Side-chain replacements in a nanobody against KhpA

The target is the RNA-binding protein KhpA from a Deltaproteobacteria bacterium: MQPGNRAIDLLGFIARGLVSRPEEISIEQVEDERGRLLRLKVAPSDLGMVIGREGATATAIRAVLTAATANEINARLDIVD

The starting nanobody, numbered sequentially along its chain, is: QVQLQESGGGLVQPGGSLRLSCAASGRLFSIHVDSWFRQAPGKEREFVAVASKALGIPFYADSVQGRFTVSRDDAKNTVYLQMNSLKPEDTAVYYCAIVDVDEDGDQTLYWGQGTQVTVSS

All structures and binding effects described here are computed, not measured.

The first candidate makes the replacements S35G in CDR1 and S52A in CDR2, and it underperforms in silico against the starting design, which remains the reference. Both serines only graze the target, S35 at A67 and S52 at A60 and V64. Glycine gives up its contact and alanine brushes just A60, small losses whose separate costs are unknown.

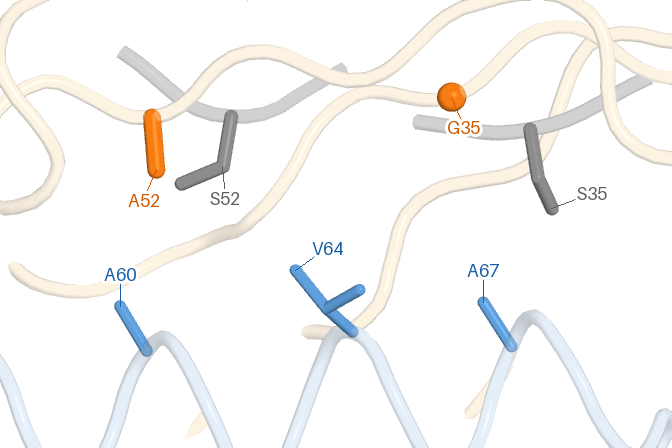
S52A and S35G near target A60, V64 and A67, with old side chains gray, new ones orange and target residues blue. Only one of the repeated predictions is pictured each time, with dashes for its possible hydrogen bonds; the description keeps to bonds found in a majority of the models.

L55V, in CDR2, is expected to reduce affinity sharply. The leucine rests against a hydrophobic patch formed by the target's helical residues I14, A60, I61 and V64, whereas the valine variant cannot be placed reliably. Shorter and branched nearer the backbone, valine probably cannot fill the same space.

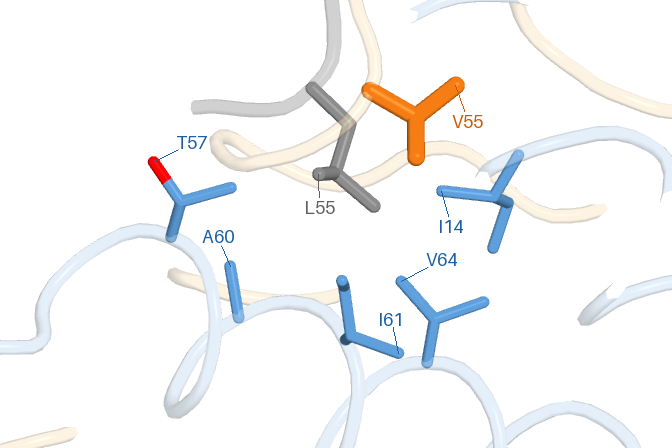
L55V laid onto the reference pose, with target I14, T57, A60, I61 and V64.

Combining V50L, L55Y and I57T in CDR2 is predicted to be highly damaging. In the reference, V50 meets target V64 and I57 meets target F13, on either side of the binder's L55. No credible complex emerges. Introducing hydroxyl groups into nonpolar contacts may be costly, but the three changes cannot be separated.

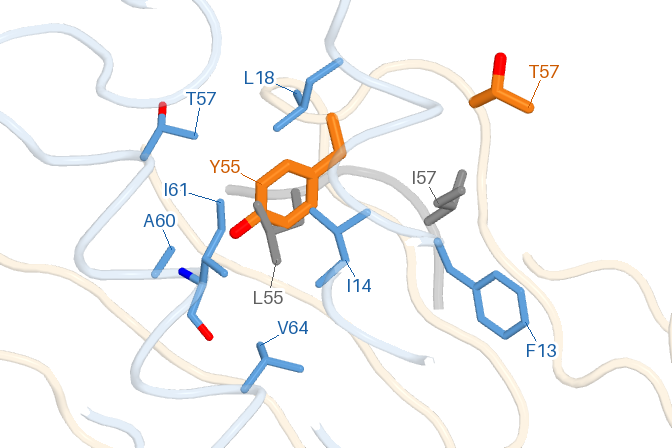
L55Y and I57T with nearby target residues, including F13, I14, I61 and V64.

The next candidate carries S35A, L55F and, in CDR3, V99G, and is computed to be strongly unfavorable. Its binding mode is uncertain. Glycine removes the side chain that covers target A63, T66 and A67, while phenylalanine puts a rigid ring where leucine sits; either could matter.

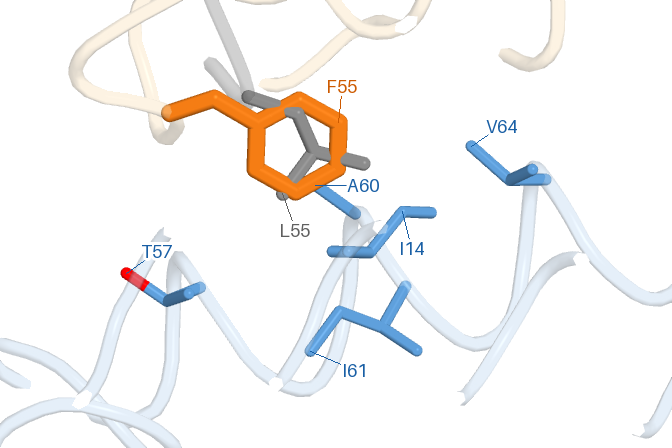
L55F beside target I14, T57, A60, I61 and V64.

L55Y with P58K, both in CDR2, underperforms badly in silico and gives no dependable pose. The binder's P58 only skims target F13, but proline also restrains the backbone, so a looser loop could add to any misfit of the tyrosine.

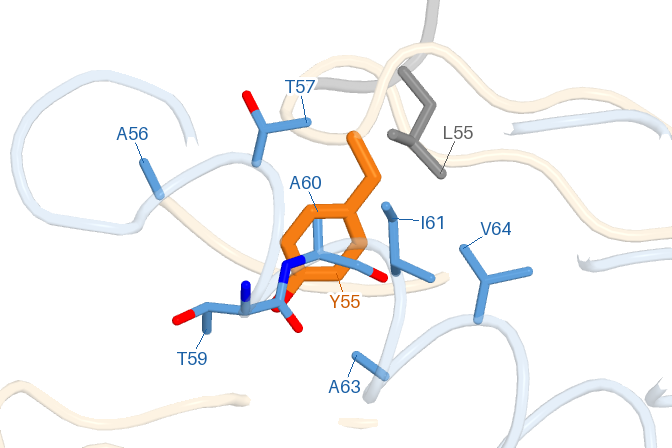
L55Y laid onto the reference pose, with target residues including A60, I61 and V64.

I57V alone is predicted to be severely deleterious. The isoleucine lies against target F13, and with just one carbon removed the model no longer settles on a complex. Reach toward that ring may be important, although one contact hardly explains so large an effect.

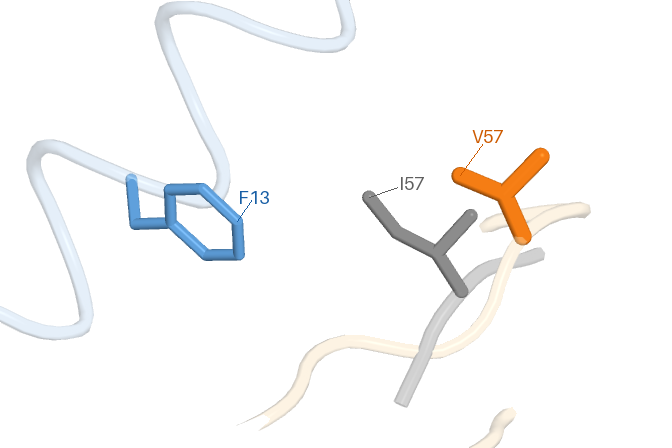
I57V beside target F13.

F59M, in CDR2, is expected to enhance affinity and becomes the reference. Phenylalanine contacts target L10, F13 and I14; methionine keeps L10 and exchanges the others for D9. Elsewhere, binder S35 now lies against target A67 and hydrogen-bonds to its backbone, and V50 reaches target A68, while I31 leaves target A56 and F37 leaves A67. The flexible side chain may let the nanobody seat itself a little differently.

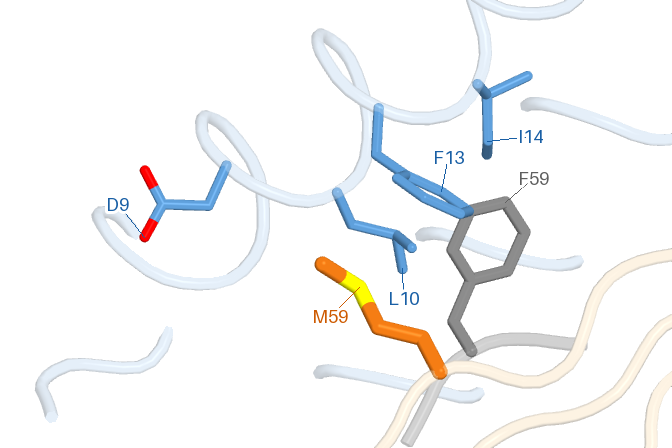
F59M with target D9, L10, F13 and I14.

V33M in CDR1, paired with P58R, is computed to be very unfavorable. The binder's V33 sits against target A63, V64 and A67, and the variant has no trustworthy placement. A long methionine might crowd that helix, though the loss of proline could also contribute.

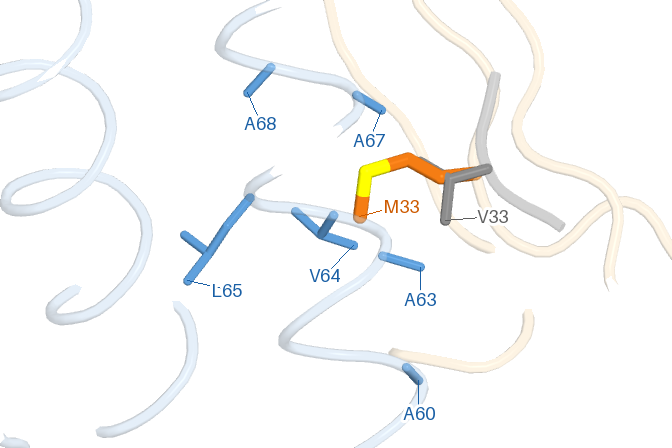
V33M laid onto the reference pose, with target residues including A63, V64 and A67.

Together, I31M in CDR1, M59F and L109E in CDR3 are expected to reduce affinity substantially. The nanobody shifts. M31 retains the isoleucine's contacts with target T59 and A60, but the restored phenylalanine lands on target I14, G17 and L18. E109 trades leucine's contact with target A70 for packing and a backbone hydrogen bond at A67. That bond apparently does not compensate, as binder S35 loses its own and V33 slips off target V64 and A67.

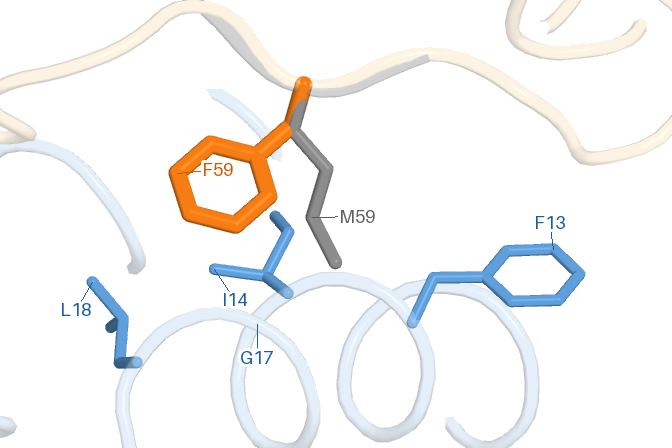
M59F, with the old binder laid onto the new pose, near target F13, I14, G17 and L18.

S35N with L55G is predicted to be very damaging, and no convincing pose is found. Glycine leaves nothing to fill the leucine's hydrophobic patch, and asparagine may not reproduce serine's short hydrogen bond to the backbone of target A67.

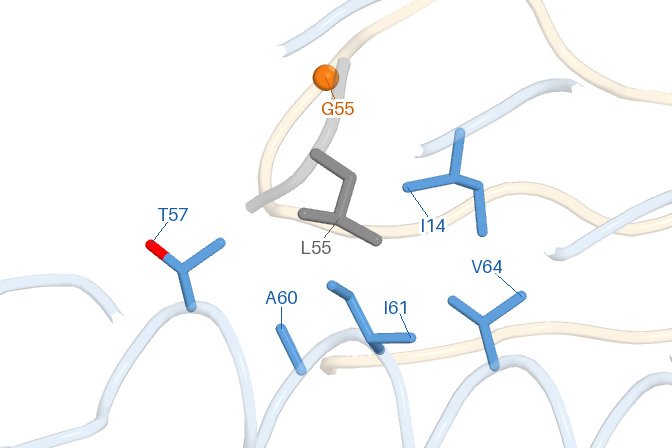
L55G laid onto the reference pose, with target I14, T57, A60, I61 and V64.

The CDR2 combination S52P, A54V and L55F underperforms by a wide margin in silico. P52 loses serine's marginal contact, but V54 engages target A56 and A60, and F55 adds target L18 and T57 to the leucine's partners. The binder moves, however, pulling I31 off target T59 and A60 and V33 off V64. Extra local packing seems to come at the expense of CDR1.

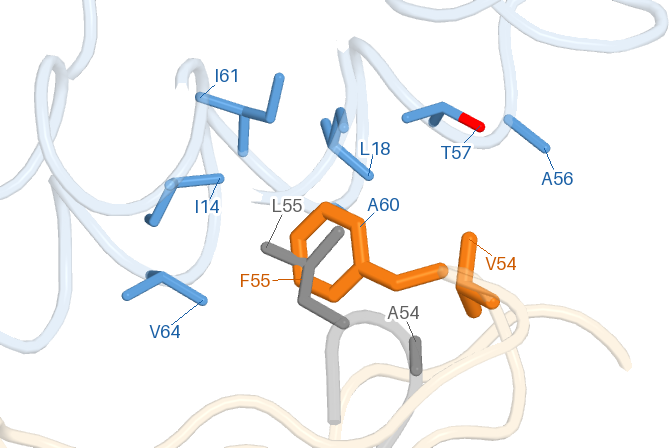
L55F and A54V with target residues including I14, L18, A56, A60 and I61.

V99L by itself is computed to be strongly unfavorable. Valine fits against target A63, T66 and A67, while the leucine variant finds no well-defined position. These small helical residues bring the target backbone close, probably leaving little room for a longer side chain.

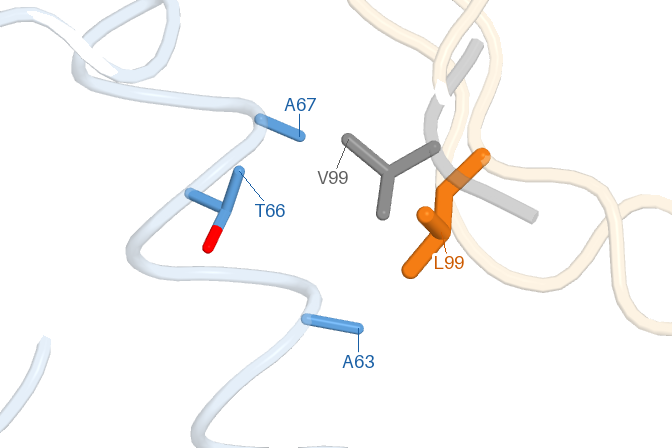
V99L laid onto the reference pose, with target A63, T66 and A67.

A candidate with V33T, V50F and L109V is predicted to be highly deleterious, with an unresolved binding mode. It makes position 33 more polar, adds bulk where V50 meets target L10 and A68, and shortens the side chain on target A70. Any of these could disturb the fit.

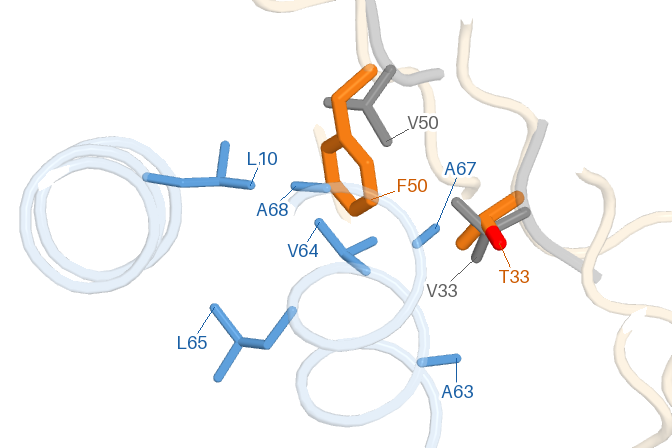
V50F and V33T laid onto the reference pose, with target residues including L10, A63, V64 and A68.

V33I, V50P and L109I together are expected to reduce affinity greatly. The binder is displaced: I33 and P50 make no lasting target contact, and I109 moves from target A70 to T66 and A67. Framework E44 gains a salt bridge to target R6, but the binder's I31 packing and S35 hydrogen bond disappear. Staying hydrophobic is evidently not enough.

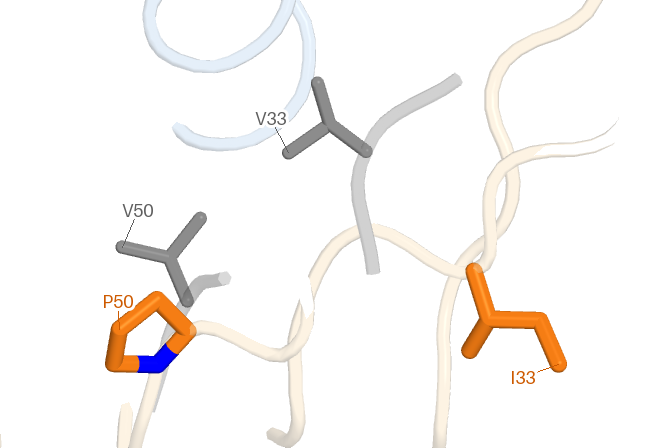
V33I and V50P, with the old binder laid onto the new pose and no target residue close enough to draw.

M59F with Q107E, in CDR3, is predicted to be advantageous and becomes the reference. Glutamate keeps glutamine's packing and hydrogen bond with target T66, while its backbone partner changes from target R62 to A63. Binder F59 lies on target L10 and F13, and V50 regains target V64. Because this candidate differs from the start only by Q107E, the glutamate appears beneficial in its own right. The positive charge of nearby R62 might help, although no salt bridge is modelled.

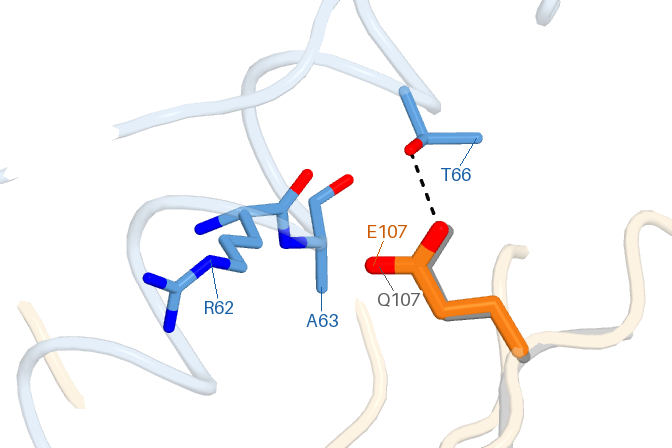
Q107E with target R62, A63 and T66.

Adding A54F and P58L in CDR2 and T108K in CDR3 gives a candidate that outperforms in silico, and all three are carried forward. Where alanine only grazes target A60, F54 covers both A56 and A60. Binder I31 also recovers target A56, though L55 loses V64. L58 skims target F13 as proline did, and position 108 has no persistent contact before or after. The aromatic packing is the likeliest explanation, but it is not tested alone.

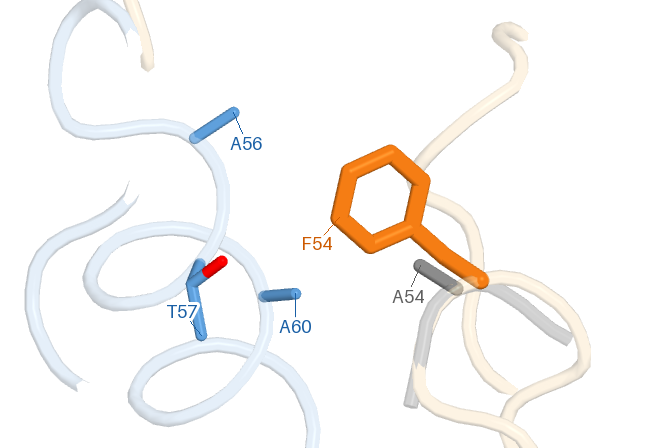
A54F with target A56, T57 and A60.

V50L, L55P and V99T in combination are computed to be markedly unfavorable. Of the leucine's target partners I14, A60 and I61, P55 keeps only A60. L50 loses target L10, and the binder's S35 parts from target A67, whereas T99 preserves valine's contacts. Thinner hydrophobic packing and the lost S35 hydrogen bond plausibly outweigh new contacts from F54 to target T57 and F59 to target R6.

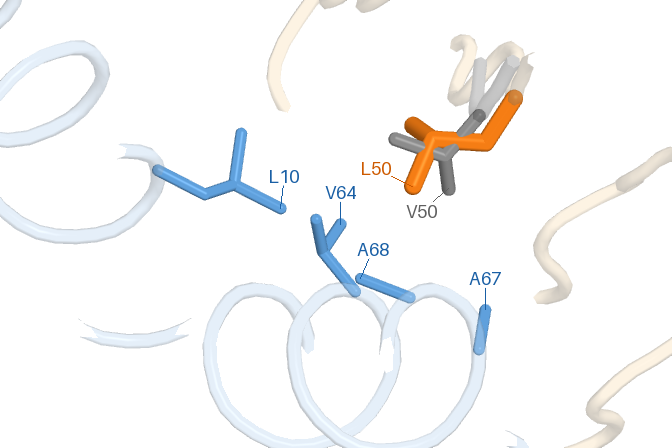
V50L with target L10, V64, A67 and A68.

The best design overall carries A54F, P58L, Q107E and T108K. It far outperforms the start in silico and has a confidently predicted interface: QVQLQESGGGLVQPGGSLRLSCAASGRLFSIHVDSWFRQAPGKEREFVAVASKFLGILFYADSVQGRFTVSRDDAKNTVYLQMNSLKPEDTAVYYCAIVDVDEDGDEKLYWGQGTQVTVSS

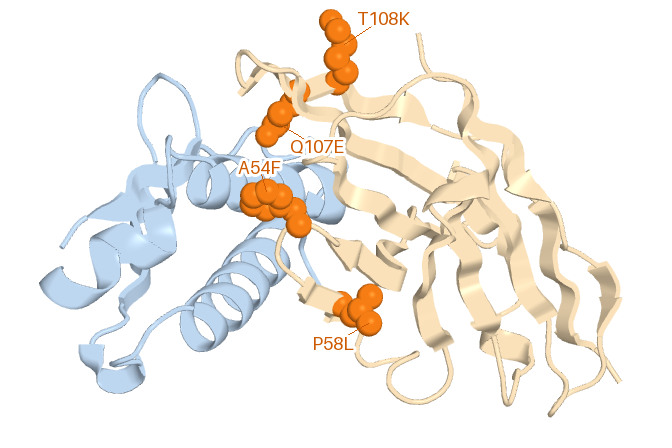
The whole final complex, with the target pale blue, the binder pale orange and side chains that differ from the start as orange spheres.

For this target, the predictions favor closely fitted nonpolar side chains over an alanine-rich helical face. On the binder, that means leucine at 55 against target I14, A60 and I61, valine at 99 against A63, T66 and A67, and isoleucine at 57, which starts out against F13. Even conservative single replacements at these positions are predicted to be very damaging. I31, V33, V50 and L109 also seem worth keeping, though they are only changed in combinations. Position 59 accepts phenylalanine or methionine near target L10, and position 54 accommodates an aromatic ring over A56 and A60.

The favored polar contacts are a small serine at 35 bonding to the backbone of target A67, glutamate at 107 bonding to T66 and the A63 backbone, and framework R45 pairing with target E72. The unchanged framework residues F37, F47 and W111 complete the interface around target R6, A68 and A70. The predictions argue against resizing the central aliphatic side chains, and against new contacts that come with a shifted nanobody and pull CDR1 away from the target helix.